Interviewer: The target is a HIRAN domain-containing protein, with this sequence: MSERLRLWLERGASGYHLRDAATGEPVRWEDPRLRVVAVAGVSFRPGNVDDDSFDPGRPLALVREPENKHDPNAVAIWNEERTLQAGYVPREVAADLRGDEQAVSLWRVEGGLRVLVVPANAWVGLPR

The starting minibinder is: GLAVRVFEIYDGDKARVVVLVMLSNEDGSSFYEYAVSIPLEEYEKLSEEEKKELMRKEAEEAIEKALKNFEEDLKQ

A model of the two together, with the target as the first chain:
């Protein structure tokens, strides 16, 4: 059984570094409790991810769509307020979700958004 | 440790080949992302074998860059 995750994320010169917020010890990005998600379908919602509610560190909502005709396991990604949709969790990732995860906006990329999916009890901090 | 993901994304009139590299040891744990953009018309002309070779080459280059960057990041 794993301890509660306390994550401190930093943007380095050329990469993103992950440490335990209390101890400073490295936390492996490969930890199966963590998933960096490339949001699917951002281009179908032009401009939505530019809203401040998707800024790095902002909490996001994962919304299951069991009535989705194309994929009953679909998980939509919305801002916290559920007023703007960024897109979807990729199908292969959505199939592995438990259903109680939290999501945090990480960073924008050209044409997209990267989102961190972590356990519900995890703490994620980003320095500004 | 080393973990690598490679995938393609379509973005308007471009295809992007994205490589994610996760590196960790006792001193650090870092995530690197690299991408190349190719005009969609040119990408669609590639055979499946040519697309696989492109992804393999991009992954090799990304891993080399990430290893170098990881060493440098740990010095700081």
């Amino acid at each position: 059984m794993s301890e509660r995750l306390r994550l401190w994320l930093e943007r380095g010169a050329s990469g993103y570094h992950l440490r335990d917020a209390a101890t400073g010890e490295p936390v492996r990005w490969e930890d199966p409790r963590l998933r960096v998600v490339a949001v699917a379908g951002v281009s179908f919602r032009p401009g939505n991810v530019d809203d401040d509610s998707f800024d790095p560190g902002r909490p996001l909502a994962l919304v299951r769509e069991p009535e989705n005709k194309h994929d009953p396991n679909a998980v939509a990604i919305w801002n916290e307020e559920r007023t703007l949709q960024a897109g979807y969790v990729p199908r292969e990732v959505a199939a592995d979700l438990r259903g109680d995860e939290q999501a945090v906006s990480l960073w924008r990329v050209e044409g997209g958004l990267r989102v961190l999916v972590v356990p519900a009890n995890a703490w994620v901090g980003l320095p500004r | 440790g080393l973990a690598v993901r490679v995938f393609e994304i379509y973005d308007g009139d471009k295809a992007r080949v994205v490589v994610l590299v996760m590196l960790s040891n006792e001193d650090g744990s870092s995530f690197y992302e690299y991408a190349v953009s190719i005009p969609l018309e040119e990408y669609e002309k590639l055979s499946e074998e040519e697309k696989k070779e492109l992804m393999r080459k991009e992954a090799e280059e990304a891993i080399e860059k990430a290893l170098k960057n990881f060493e440098e990041d740990l010095k700081q």

Designer: All the structures and outcomes here come from computation, and none from experiment.

Interviewer: The first step is Arg16Glu, in the binder's second strand. The arginine lies against target Glu110 and forms a salt bridge with it. What happens?

Designer: The swap is predicted to impair binding, so the start remains the working design. No reliable pose emerges, probably because the new carboxylate repels Glu110.

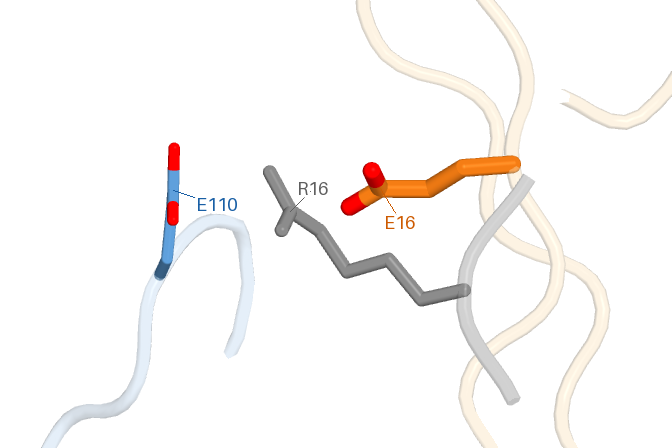
Arg16Glu overlaid on the earlier pose near target Glu110, with the old side chain gray, the new one orange and the target blue. The close-ups each come from a single predicted structure, whose polar contacts are dashed; some don't hold up in repeat predictions, and the text doesn't count them.

Interviewer: What about Ser24Gln with Glu33Tyr? The serine hydrogen-bonds to target Arg28, and the glutamate, in strand three, forms a salt bridge with target Arg114.

Designer: The pair scores far below the working design and has no dependable pose. Losing the charge pair is a plausible cause, but either swap could contribute.

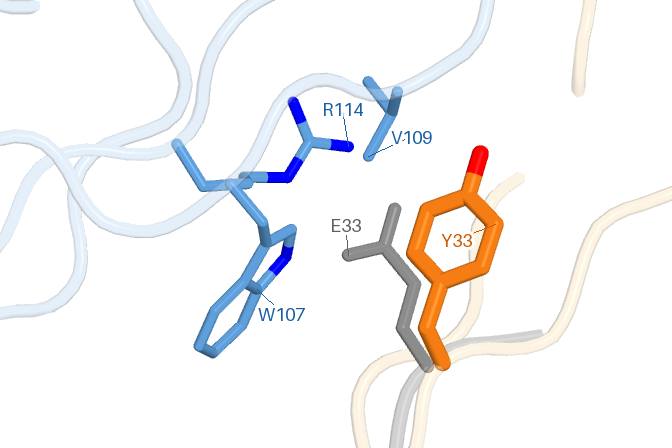
Glu33Tyr overlaid on the earlier pose, with target Trp107, Val109 and Arg114.

Interviewer: And Glu33Arg alone, changing that same partner of target Arg114?

Designer: It is predicted to impair binding greatly, leaving the binder's placement uncertain. Two positive charges would replace a salt bridge, presumably turning attraction into repulsion.

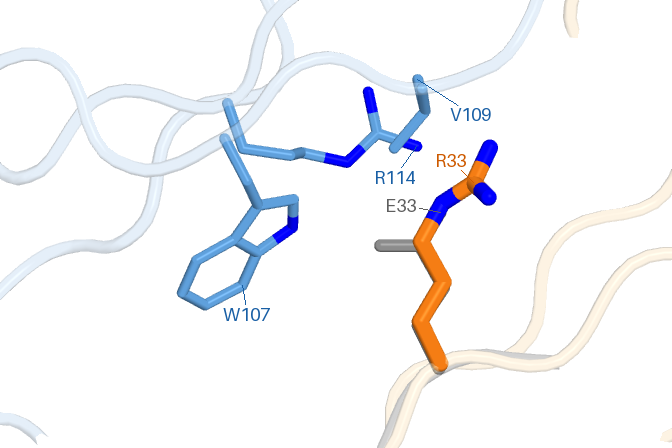
Glu33Arg on the earlier pose, beside target Trp107, Val109 and Arg114.

Interviewer: Glu33Trp exchanges that bridging acid for a large aromatic ring. How does it fare?

Designer: It also scores far below, with no convincing pose. Although target Trp107 and Val109 offer hydrophobic surface nearby, this site seems to prefer an acid to a bulky ring.

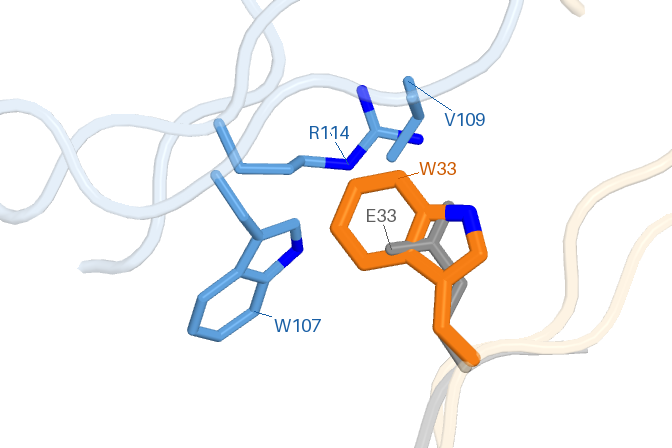
Glu33Trp on the earlier pose, near target Trp107, Val109 and Arg114.

Interviewer: Next come Glu26Asn and Asp73Glu. The loop glutamate grazes target Pro26, while the aspartate, in helix two, hydrogen-bonds to target Ser14 and rests against His17.

Designer: Together they score below the working design. Without a trustworthy pose, the contacts cannot say which swap is responsible.

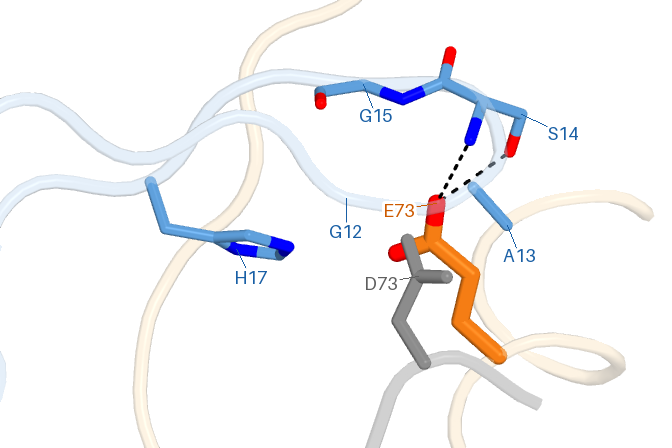
Asp73Glu beside target Gly12 to Gly15 and His17.

Interviewer: What does Tyr32Phe do? That third-strand tyrosine lies over target Ser14 and Gly15.

Designer: It is predicted to impair binding severely, and no clear pose remains. Only a hydroxyl is removed, so that group appears important, though the contacts do not show why.

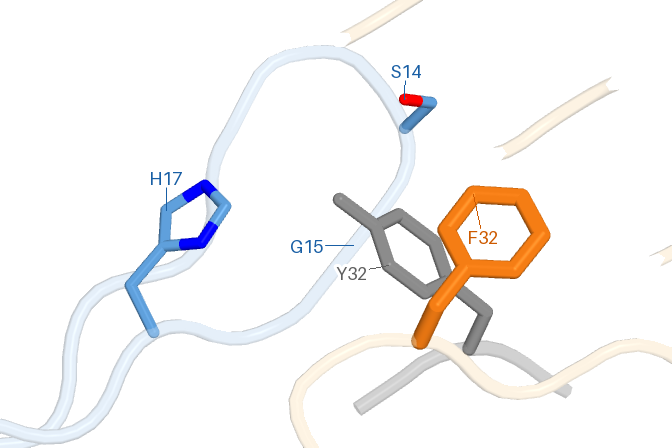
Tyr32Phe overlaid on the earlier pose, with target Ser14, Gly15 and His17.

Interviewer: Now Gly28Leu accompanies Asp73Glu. The glycine, in strand three, brushes target Arg19 and Pro26, and the aspartate meets target Ser14 and His17.

Designer: This combination is predicted to improve binding and becomes the working design. Binder Leu28 settles against target His17, while binder Glu73 hydrogen-bonds to the backbone of target Ala13 and Ser14. Leucine may cover the histidine as the longer acid reaches the loop, but neither swap can take sole credit.

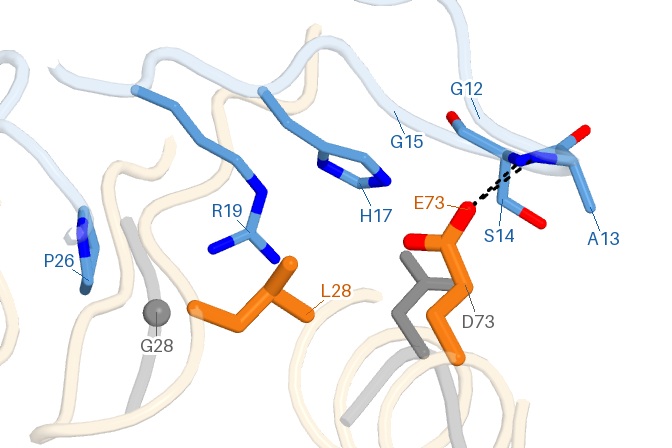
Gly28Leu and Asp73Glu, with target Ala13, Ser14, His17, Arg19 and Pro26.

Interviewer: How about Arg5Lys with Val18Ala? The first-strand arginine sits near another positive charge, target Arg35, and the second-strand valine only just reaches target Arg114.

Designer: That step scores below the working design. Binder Lys5 has no consistent contact, and Ala18 still skims target Arg114. These contacts do not explain the drop or separate the swaps.

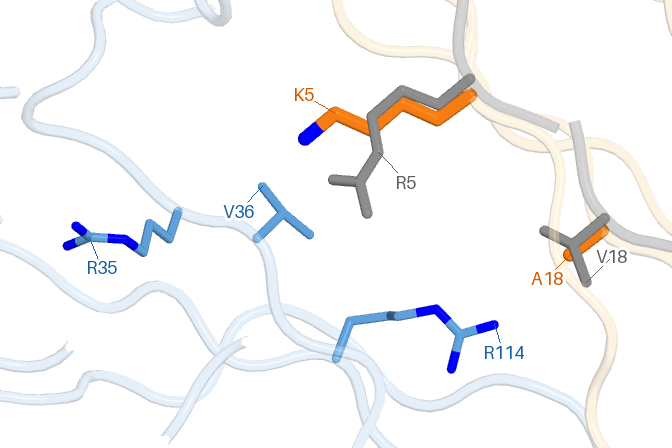
Arg5Lys and Val18Ala, with target Arg35, Val36 and Arg114.

Interviewer: Glu73Gln neutralizes the acid that bonds to the backbone of target Ala13 and Ser14. What follows?

Designer: It is predicted to impair binding, so glutamate stays. Glutamine leans on target His17 and lacks those hydrogen bonds. The two side chains are similar in length, which suggests that the loop prefers a carboxylate, a good acceptor for backbone NH groups.

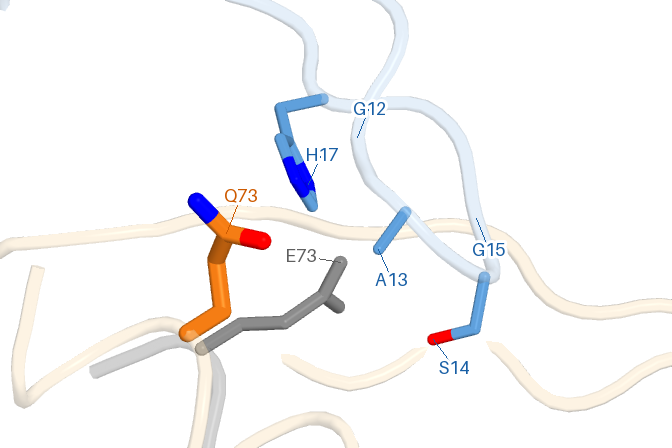
Glu73Gln near target Gly12 to Gly15 and His17.

Interviewer: And Met22Trp, where the second-strand methionine rests on target Trp29 and Glu30?

Designer: It scores far below the working design and cannot be placed reliably. A flexible methionine can probably mold to a space that a rigid indole would crowd.

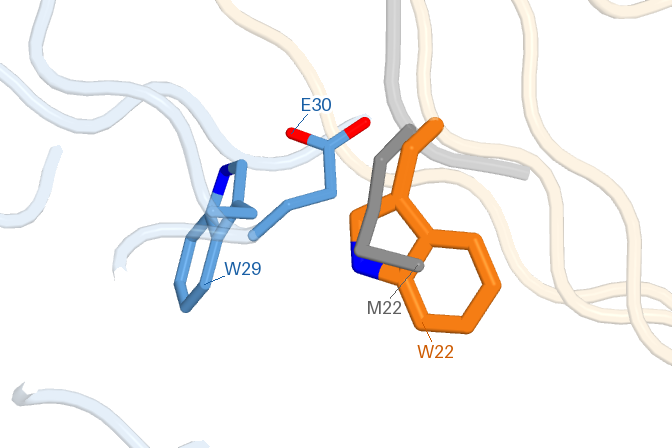
Met22Trp with target Trp29 and Glu30.

Interviewer: Asp27Lys reverses a charge in a binder loop, at a residue whose backbone hydrogen-bonds to target Arg19. Does that matter?

Designer: It scores about level and is not kept. The bond persists, likely because it does not depend on the side chain.

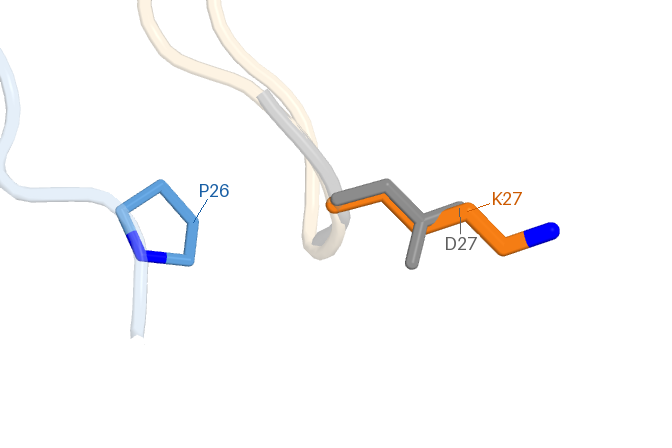
Asp27Lys beside target Pro26.

Interviewer: What about Arg16Leu, replacing the arginine paired with target Glu110?

Designer: Predicted binding is about the same, and arginine stays. Leucine makes only glancing contact with Glu110, so the salt bridge looks dispensable. The earlier glutamate probably suffered more from adding repulsion than from losing attraction.

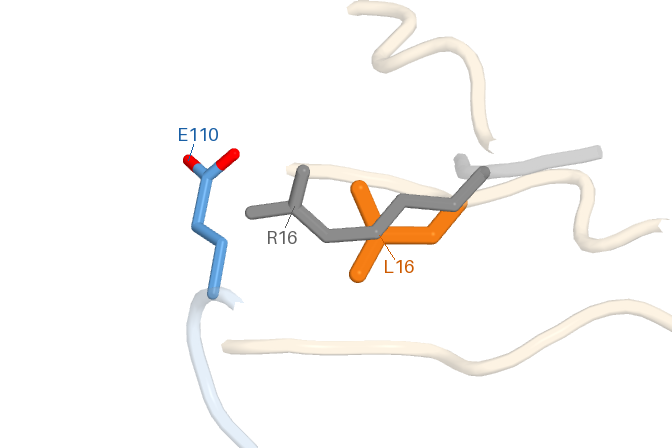
Arg16Leu beside target Glu110.

Interviewer: Then Ile9Glu, in strand one, where isoleucine lightly touches target Arg114?

Designer: It scores above the working design and is carried forward. Binder Glu9 forms a salt bridge with Arg114, joining binder Glu33. Arginine's broad, charged tip can engage several acceptors, which likely explains the gain. Meanwhile, binder Arg16 trades its packing and salt bridge with target Glu110 for a hydrogen bond to that residue's backbone.

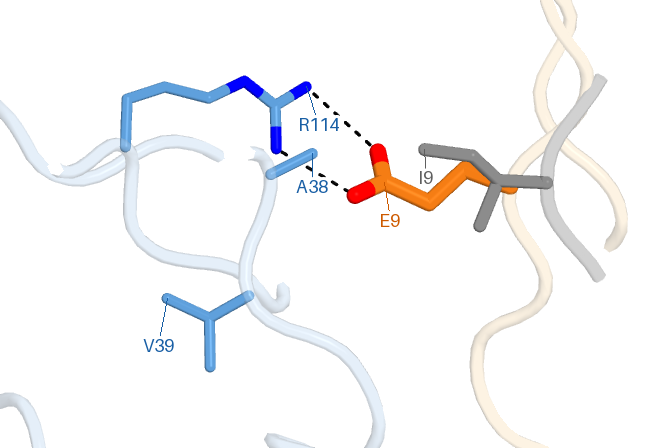
Ile9Glu with target Ala38, Val39 and Arg114.

Interviewer: With that swap in place, how does Asp27Lys fare at the backbone link to target Arg19?

Designer: Again it scores roughly even, and aspartate is retained. The link holds with either charge.

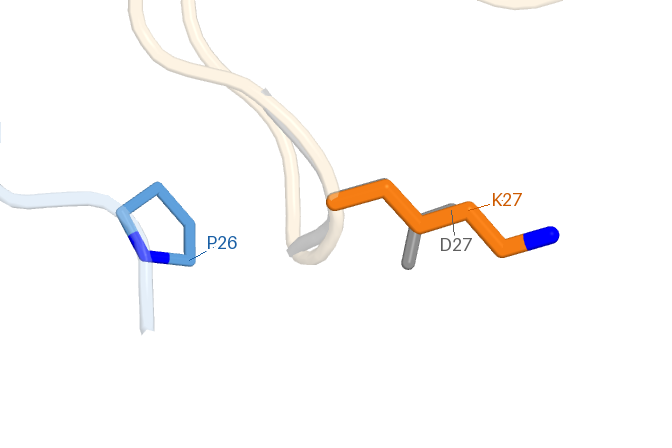
Asp27Lys near target Pro26.

Interviewer: Next is Phe31Leu, in strand three. The phenylalanine pairs backbone to backbone with target Tyr16, and its ring nestles against target Trp29, Val36 and Trp107.

Designer: This is predicted to improve binding and joins the working design. Leucine keeps the backbone bond and both tryptophan contacts but loses Val36. Binder Arg5 now hydrogen-bonds to the backbone of target Val36, and binder Glu33 to target Trp107. The smaller side chain may let these neighbors settle closer.

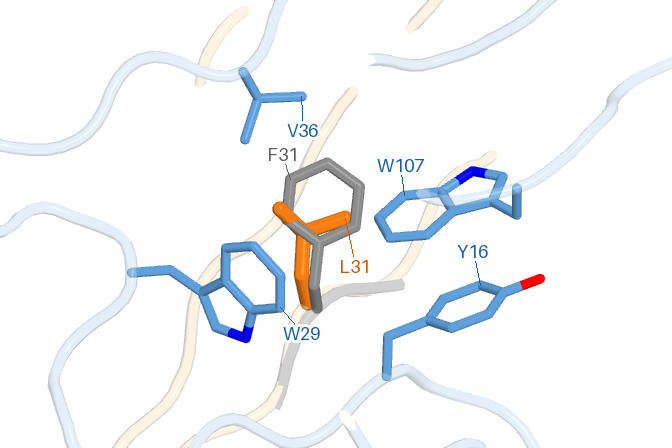
Phe31Leu among target Tyr16, Trp29, Val36 and Trp107.

Interviewer: Asp27Ile puts a branched hydrophobic residue at the backbone link to target Arg19. What is the result?

Designer: Predicted binding hardly changes, so the swap is left out. The link survives, while packing is lost between binder Ala3 and target Glu30, and between binder Ser29 and target Pro26. Those contacts may contribute little.

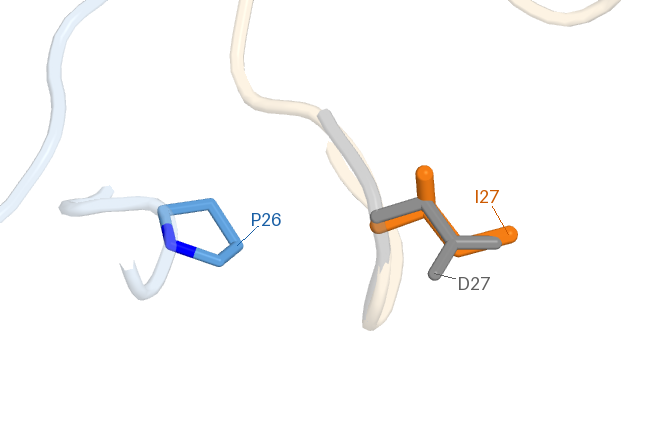
Asp27Ile beside target Pro26.

Interviewer: What of Ser24Ala, at the second-strand serine that hydrogen-bonds to target Arg28?

Designer: It scores on a par with the working design, which keeps serine. Alanine rests against Arg28 instead, so the hydrogen bond seems optional.

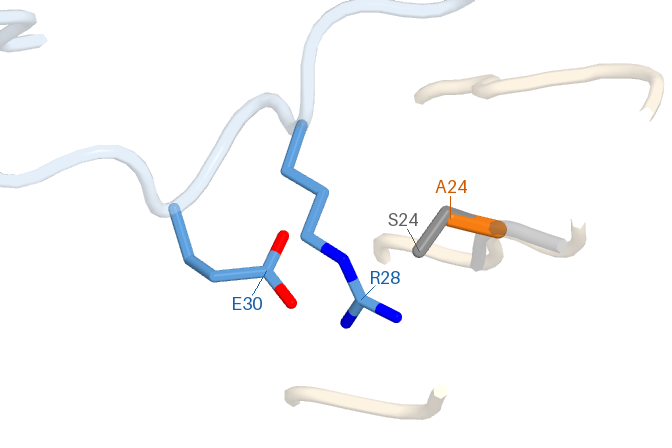
Ser24Ala with target Arg28 and Glu30.

Interviewer: And Asn69Asp, in helix two, where asparagine lies against target Ser14?

Designer: There is no clear predicted change, and asparagine remains. Aspartate makes the same contact, suggesting that shape matters more than charge here.

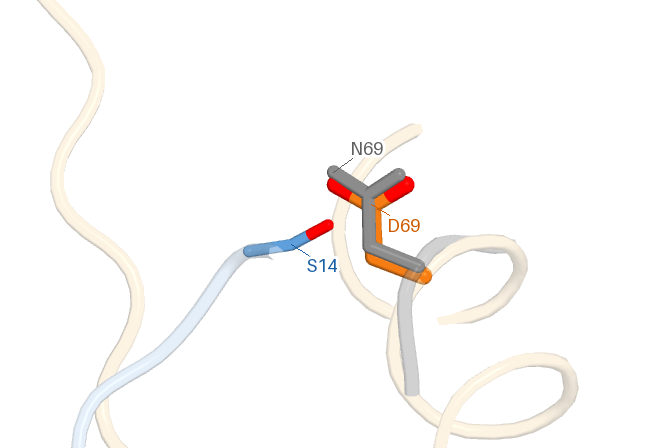
Asn69Asp beside target Ser14.

Interviewer: How do Leu2Ile and Ala3Ser do together in strand one? The leucine has no lasting target contact, and the alanine touches target Glu30.

Designer: They score about the same as the working design and are not adopted. Binder Ile2 grazes target Glu30, and Ser3 preserves alanine's contact, so these modest swaps probably disturb little.

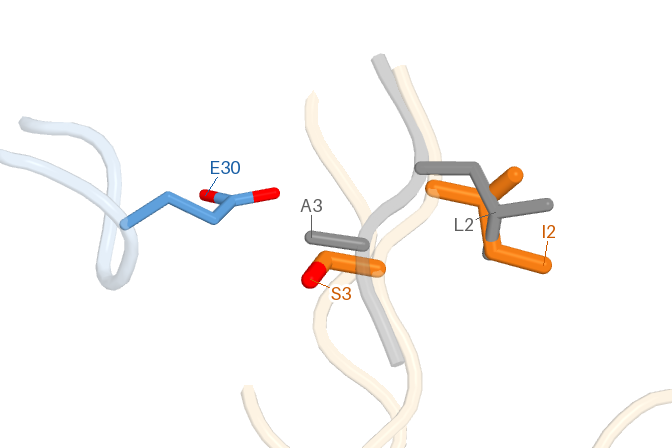
Leu2Ile and Ala3Ser near target Glu30.

Interviewer: Which design ranks highest overall?

Designer: The one carrying Ile9Glu, Gly28Leu, Phe31Leu and Asp73Glu. It scores far above the start, and its interface is predicted with confidence.

Its sequence is: GLAVRVFEEYDGDKARVVVLVMLSNEDLSSLYEYAVSIPLEEYEKLSEEEKKELMRKEAEEAIEKALKNFEEELKQ

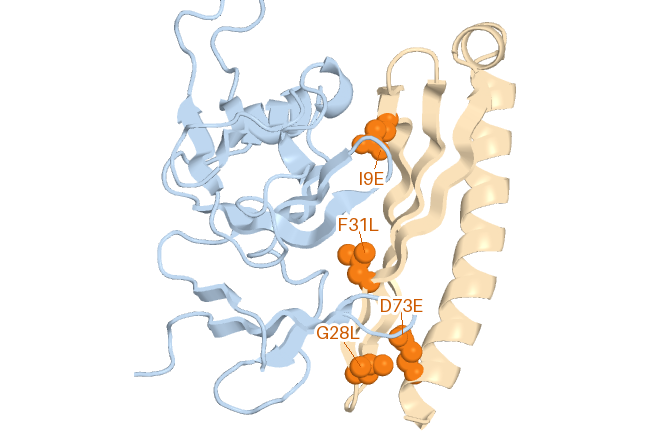
The whole final complex, with the target pale blue, the binder pale orange and side chains that differ from the start as orange spheres.

Interviewer: So what does this target want from a binder?

Designer: The predictions favor a strand that pairs with the target's own, with binder Ser29 and Leu31 bonding backbone to backbone with target Leu18 and Tyr16. Along that binder strand, they prefer leucine to phenylalanine at 31, against target Trp29 and Trp107, and tyrosine at 32, over target Ser14 and Gly15. On the neighboring strand, flexible Met22 suits the surface of target Trp29 and Glu30.

They also favor well-placed acids: binder Glu9 and Glu33 around target Arg114, and binder Glu73 at the backbone of target Ala13 and Ser14, accompanied by binder Leu28 against target His17. Binder positions 2, 3, 27 and 69 tolerate the swaps tried, as does 24 with alanine.

The changes to avoid, by these predictions, are an acid at binder position 16 facing target Glu110, arginine or a large aromatic at 33, tryptophan at 22, and removing either the hydroxyl at 32 or the charge at 73.